# Exploring a minibinder's interface with a YadA domain protein

The target was a YadA C-terminal domain-containing protein from Burkholderiales, possibly just one domain of it.

Target sequence: MGAGSVANQDNTVSVGAPGSERRITNVAAGVNATDAVNVSQLNQVSSQIGDVQRLAYSGVAMAGALAGLPQVEAGKTFALGAGIGSYAGYTALAIGASAHVNRDTIIKFGVSTTTGSHTLINAGVGYSW

Starting minibinder, 87 residues: NPAKKRRAKRKKRRRKRFKKVEKKAKGKLRRERKNQNKQLDAAFDILEDMVEAAGLEDDPRVEIAFDIVEDFVVANLEAIVKKKNNQ

Structure prediction before any mutation:
């Protein structure tokens, strides 16, 4: 395959030798299962992993912030609240409201945000006796 | 409508407070603050809508509740900016 290549494995193509490795340049993006992939395709996957991690950790922080929201007390009608959450270096803020629809039933709604464009919304209903 | 005027005044004051914190942020942190301020503005508008849906827009305690929530939010935003500016 190239000058000075060592090919000591059956049914393979060698492009170099230990300590004398060669790059394969001008490789198109792989399409079929047995095609080679190029560095651009690997970088796309690496970037996607980073994006997924950022989204996941931000989501955990937002859920934590929502969990910190106070709920309307018994005997009260309506409450507004705020909360904070932190996870793996990500901090989120939440704000929300809750209300008694009657003595025994509560509804609630919250919105959380981190830096960037991500938001998380929750809602709930509860009956107690 | 007096309730609409009160809501508009709260929004104006809130935006001014968020902008003040934004101006304290350095470099790319300032852009992050600006993006989050937009999200906070939208979130507070939803809370205002919920107060109106509950028929409480004329209750004088609404102002107290928003003051408490906004003070909490601003205090935490300031703490975050101060910490990150000092890194």
């Amino acid at each position: 395959m190239g000058a000075g290549s060592v090919a000591n494995q059956d049914n393979t193509v060698s492009v170099g030798a230990p300590g004398s490795e060669r790059r394969i340049t001008n490789v198109a993006a792989g399409v079929n299962a047995t095609d080679a992939v190029n560095v651009s395709q690997l970088n796309q996957v690496s970037s996607q992993i980073g994006d997924v991690q950022r989204l996941a950790y931000s989501g955990v922080a937002m859920a934590g912030a929502l969990a910190g929201l106070p709920q309307v007390e018994a005997g009260k009608t309506f409450a507004l609240g705020a909360g904070i959450g932190s996870y793996a270096g990500y901090t989120a803020l939440a704000i929300g409201a809750s209300a008694h629809v009657n003595r025994d039933t509560i509804i609630k709604f919250g919105v959380s945000t981190t830096t960037g464009s991500h938001t998380l919304i929750n809602a709930g209903v509860g009956y107690s006796w | 409508n007096p309730a609409k005027k009160r809501r508009a005044k709260r929004k104006k004051r809130r935006r001014k407070r968020f902008k003040k914190v934004e101006k304290k942020a350095k470099g790319k942190l300032r852009r992050e603050r600006k993006n989050q301020n937009k999200q906070l503005d939208a979130a507070f508008d939803i809370l205002e809508d919920m107060v109106e849906a509950a028929g409480l827009e004329d209750d004088p305690r609404v102002e107290i509740a928003f003051d408490i929530v906004e003070d909490f939010v601003v205090a935490n935003l300031e703490a975050i900016v101060k910490k990150k500016n000092n890194q």

The site lay mostly on the target's strands. It combined greasy side chains (F78, L80, I84, L93, I95, F109, V111, I121) with small glycines and alanines, and had a polar edge running from T113 to T119. The binder covered it with its second and third helices.

All structures and effects here came from computer prediction, with nothing measured in a lab. Each candidate was made from and compared with the template, the best design up to that point.

## Candidate 1: Q39S + A43F

Q39S + A43F scored level with the starting design, which stayed the template. Binder Q39 had hydrogen-bonded to the backbone of target G116 and S117, whereas the shorter serine made no lasting contact. F43 gave up alanine's packing on target I95 and V111 and only grazed L80. The contacts do not explain why these losses went unpunished.

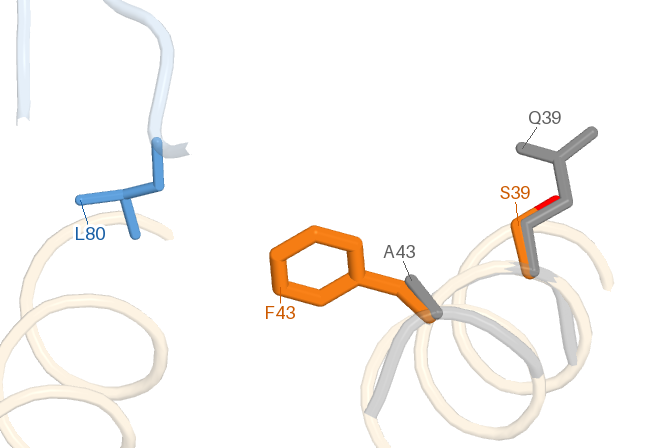
Q39S + A43F near target L80, with the old binder laid onto the new pose; close-ups show old side chains in gray, new ones in orange and target residues in blue. Here and below, any dashes link polar atoms that lie close in one sampled model; the text follows the consensus of the predictions, so the two can differ.

## Candidate 2: Q39R + I46S

Q39R + I46S was less likely to bind, by the model, and could not be placed reliably. Arginine brought length and charge to the target's polar edge, while serine removed the greasy side chain that had rested on target F109. Either could have been responsible.

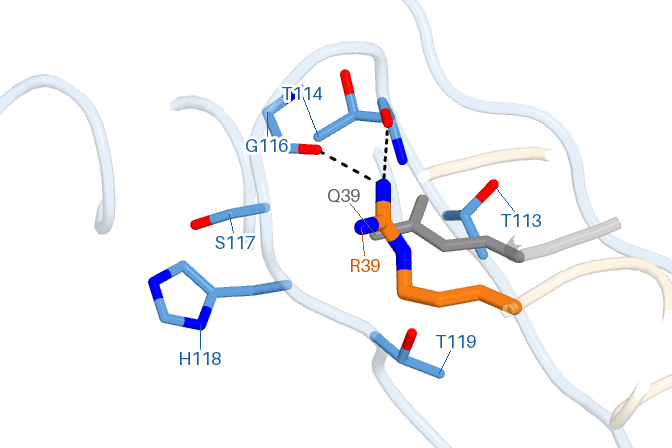
Q39R with target T113, T114 and G116 through T119.

## Candidate 3: A43W + L56E

A43W + L56E produced a predicted gain and became the template. Tryptophan kept alanine's contacts with target I95 and V111 and extended to T119 and I121. In the binder's loop, E56 only brushed target F78, where leucine had packed. Binder V51 also gained target L80, and Q39 stopped packing on target T113. The broad indole ring covering more hydrophobic surface is the likeliest explanation, though it was not tested alone.

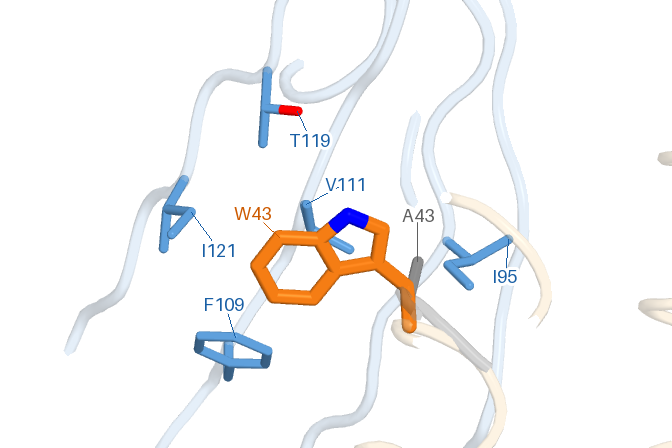
A43W among target I95, F109, V111, T119 and I121.

## Candidate 4: E32Q + Q39N

E32Q + Q39N scored far below the template, with no dependable binding pose. Binder Q39 had been hydrogen-bonding to target T113, T119 and the S117 backbone, and asparagine offers the same amide with less reach. E32 had only skimmed target T115 and S117, but losing its charge may also have mattered.

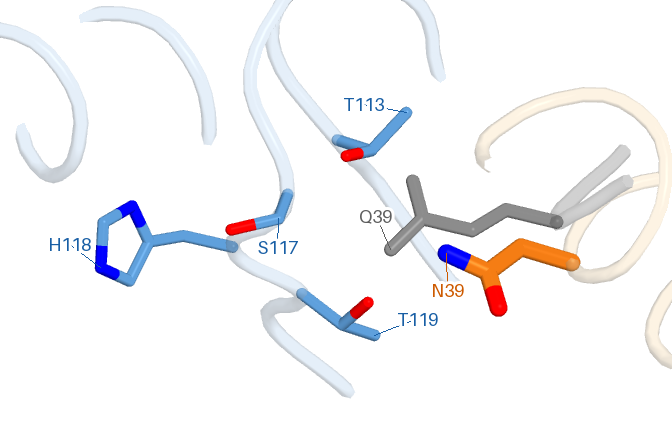
Q39N beside target T113, S117, H118 and T119.

## Candidate 5: E32Q + A54V

Predicted affinity was much lower for E32Q + A54V, and the pose was uncertain. Binder A54 had sat against target F78, and valine, branched close to the backbone, suits a helix less well. However, this loss and the previous one shared E32Q, so that mutation is also a suspect.

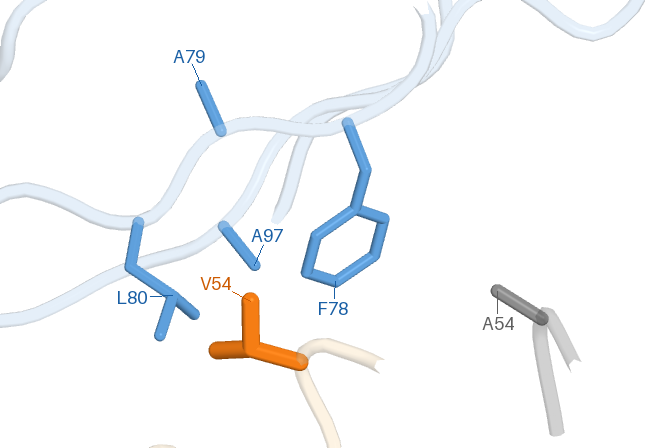
A54V near target F78, A79, L80 and A97, with the variant laid onto the template's pose.

## Candidate 6: E32R + V69I

E32R + V69I was predicted to destabilize the complex. Isoleucine covered the same target residues as valine, L80 and G81, and R32 stayed at the fringe near target T115. Binder L47 lost target L80, while E56 settled against target F78. The extra carbon at 69 may have crowded the packing around target L80, although the charge reversal at 32 cannot be excluded.

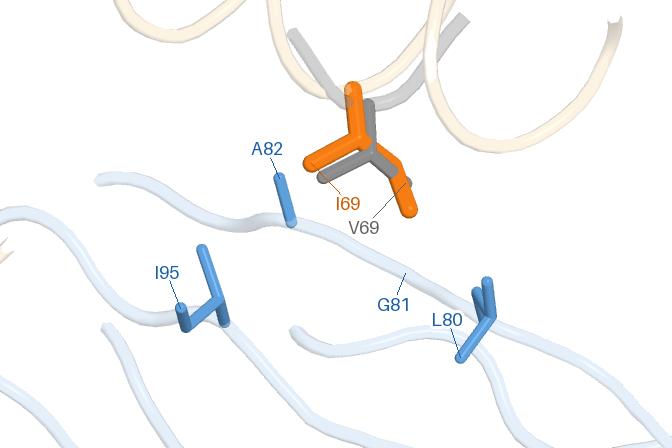
V69I over target L80, G81, A82 and I95.

## Candidate 7: L40M + F72Y

A large predicted loss followed L40M + F72Y, and the model found no convincing pose. Binder L40 had hardly reached target T113, but F72 had lain across target A82, G83 and I84. Small residues let a ring approach the strand closely, and tyrosine's hydroxyl may have lacked room or a partner there.

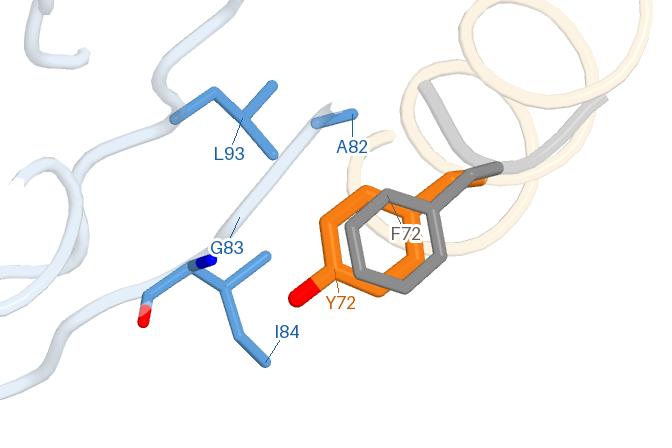
F72Y near target A82, G83, I84 and L93, with the variant laid onto the template's pose.

## Candidate 8: W43A + L47I

W43A + L47I was far less likely to bind, by the model, and its placement was unreliable. Alanine removed the ring spanning target I95, V111, T119 and I121. Isoleucine reshaped the side chain that had fitted against target L80, I95 and G96. Since the starting design held a pose with A43, the branching at 47 may have added to the damage.

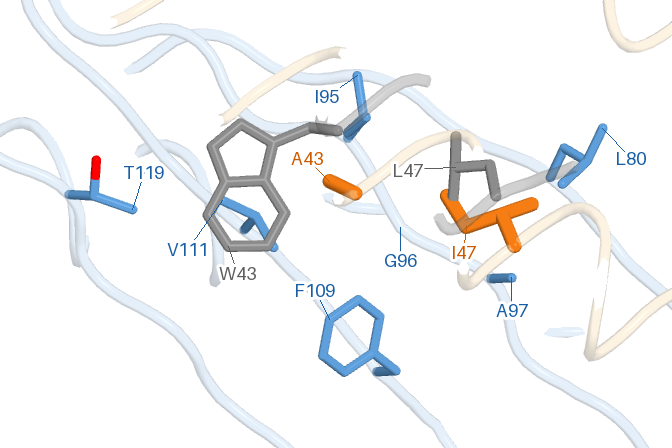
W43A + L47I with target L80, I95, G96, A97, F109, V111 and T119.

## Candidate 9: K4A + R33I

K4A + R33I scored above the template and replaced it. Binder position 4, in the first helix, had no lasting target contact either way, and I33 grazed target T115 just as arginine had. Nearby, binder Q36 gained packing on target T114 and T115 and a hydrogen bond to T113, while Q39 lost its bond to T113. Both mutations removed positive charge, but any benefit seems to have been indirect.

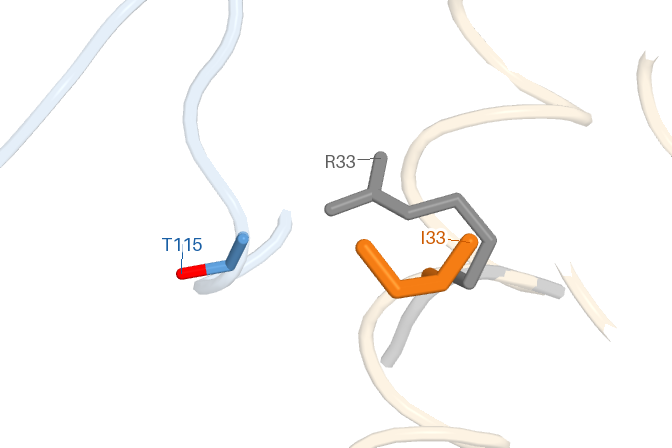
R33I near target T115.

## Candidate 10: V73A + N76L

V73A + N76L was predicted to destabilize the complex severely, leaving no trustworthy pose. Binder V73 had lightly touched target A82, L93 and I95, and N76 had packed on target I84 and L93. Leucine looks a natural partner for those greasy residues, but its shape may have fitted poorly, or alanine may have left a gap.

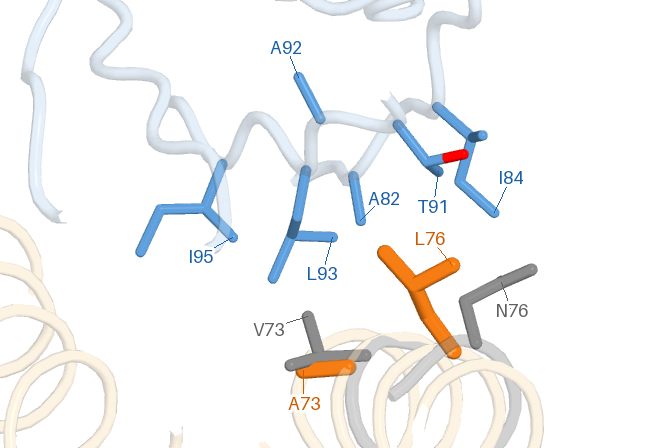
V73A + N76L with target A82, I84, T91, A92, L93 and I95.

## Candidate 11: Q39I + I80S

Predicted affinity fell with Q39I + I80S. I39 packed against target T113 and S117 but could not replace glutamine's hydrogen bond to the S117 backbone. Binder S80 abandoned target T91 and L93 and only brushed T115. Elsewhere, binder Q36 traded its bond to target T113 for simple packing, and W43 and V51 lost target T119 and L80, respectively. Both ends of the interface appear to have loosened.

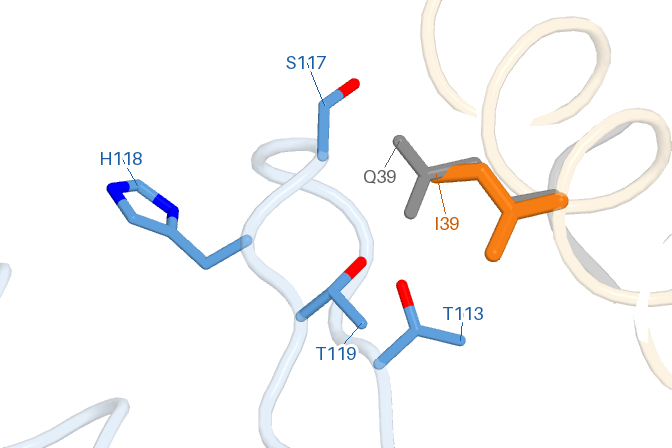
Q39I beside target T113, S117, H118 and T119.

## Candidate 12: M50L + A54Y

M50L + A54Y scored well below the template by a wide margin, and the model could not settle on a pose. Binder M50 had lain against target A97 and F109, where a flexible, unbranched chain may fit better than leucine. Tyrosine put a large ring and a hydroxyl where alanine had met target F78. The two effects could not be separated.

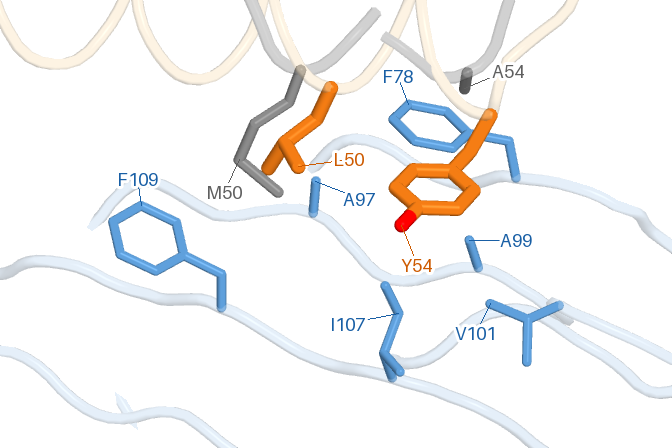
M50L + A54Y with target F78, A97, A99, V101, I107 and F109.

## Candidate 13: W43F + I80W

W43F + I80W gave a predicted loss. F43 kept target V111 and T119 and picked up I95, S112 and T113, but let go of F109 and I121. Binder W80 packed on target T115 instead of T91 and L93, and Q36 lost its hydrogen bond to target T113 along with its packing on T114 and T115. The new contacts apparently did not make up for the old.

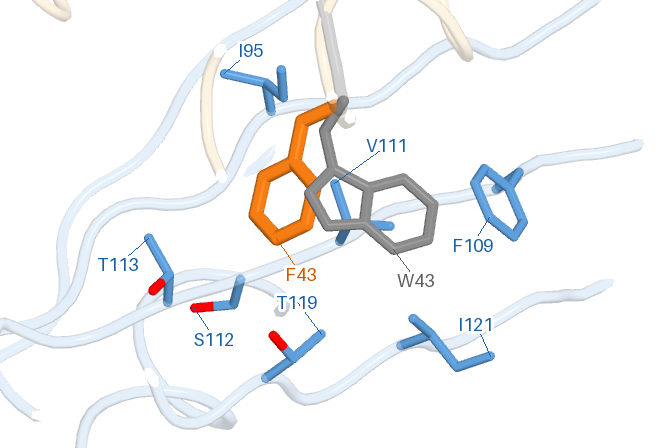
W43F among target I95, F109, V111, S112, T113, T119 and I121.

## Candidate 14: F44L + F66I

By the model, F44L + F66I was less likely to bind. L44 still met target I95, but I66 only grazed target L80, and binder M50 lost target A97. Replacing both rings with smaller side chains probably thinned the hydrophobic layer between the helices and the strands.

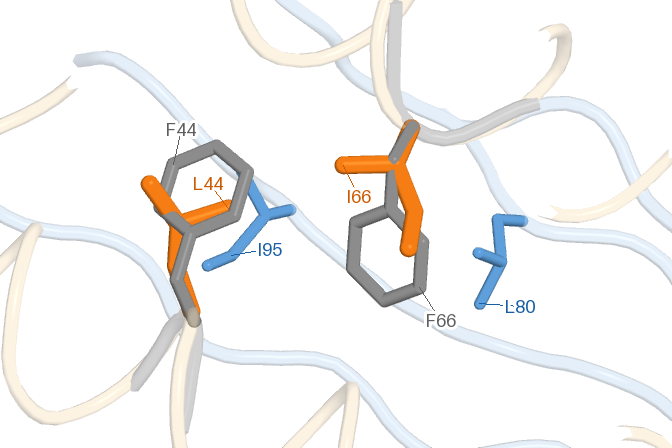
F44L + F66I facing target L80 and I95.

## Candidate 15: L47M + V51D

L47M + V51D came with a steep predicted loss and no credible pose. Binder V51 had packed on target F78 and L80, which offer nothing to offset the cost of burying aspartate's charge. That is the likelier cause, since methionine at least kept position 47 hydrophobic beside target L80, I95 and G96.

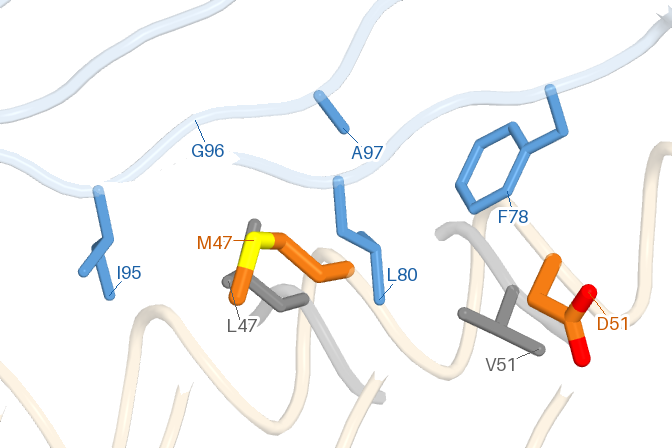
L47M + V51D with target F78, L80, I95, G96 and A97.

## Candidate 16: N35T + I46V

N35T + I46V was predicted to stabilize the complex and was carried forward as the template. T35, like asparagine, only skimmed target S117. Binder I46 had by now been making only glancing contact with target F109, whereas valine packed against it. The shorter side chain may have seated better on the ring, though a contribution from T35 remains possible.

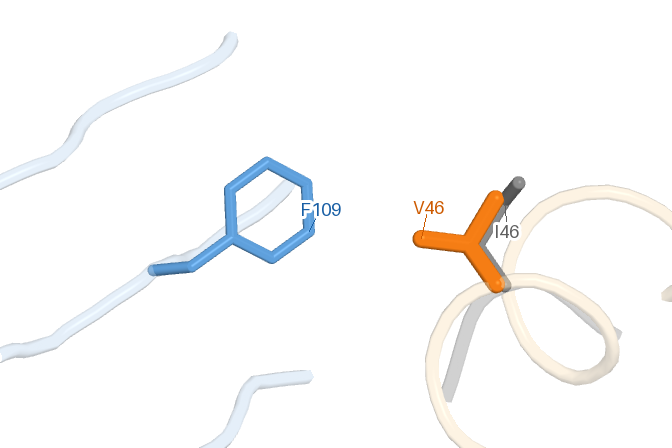
I46V against target F109.

## Candidate 17: A54F + A65G

A54F + A65G left predicted affinity about unchanged, so the template stayed. F54 kept target F78 and reached A99, V101 and I107, and binder M50 gained F78 too. Meanwhile, G65 scarcely touched target L80, and binder V51 lost it. Gains and losses may have cancelled. The ring's fit also suggests that bulk alone at 54 did not explain the earlier losses.

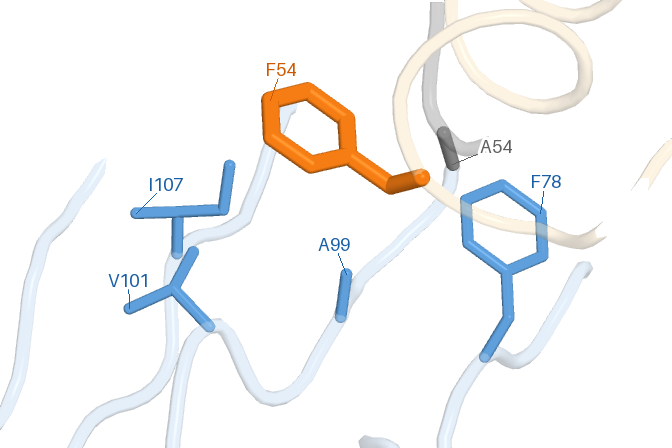
A54F with target F78, A99, V101 and I107.

## The final design

Candidate 16 was the best overall, scoring far above the start with a confidently predicted interface. It carried K4A + R33I + N35T + A43W + I46V + L56E.

Final sequence: NPAAKRRAKRKKRRRKRFKKVEKKAKGKLRREIKTQNKQLDAWFDVLEDMVEAAGEEDDPRVEIAFDIVEDFVVANLEAIVKKKNNQ

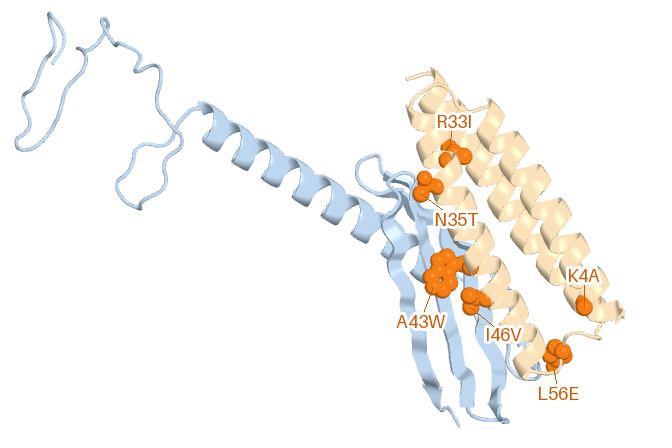
The final complex, with the target in pale blue, the binder in pale orange and side chains that differ from the start as orange spheres.

## What this target wants from a binder

The predictions favor a close-fitting hydrophobic face across the strands. On the binder's second helix, that meant tryptophan at 43 over target F109, V111, T119 and I121, with valine at 46 and methionine at 50 also meeting F109. Binder F44 and L47 covered target I95, while L47, V51, A65, F66 and V69 gathered around target L80. Further along the third helix, F72 lay over target A82 through I84, and N76, L77 and I80 met target L93.

At the polar edge, the predictions favor long side chains that can hydrogen-bond. Binder Q36 bonded to target T113, Q39 to target S117 and T119, and K84 to target T115.

Because mutations came in pairs, the cautions are inferences. The predictions argue against charge at binder position 51, serine at 46 or 80, and smaller replacements for the rings at 43, 44 and 66. Even conservative swaps such as L47I, M50L and F72Y appeared in large predicted losses, so side-chain shape deserves as much care as hydrophobicity.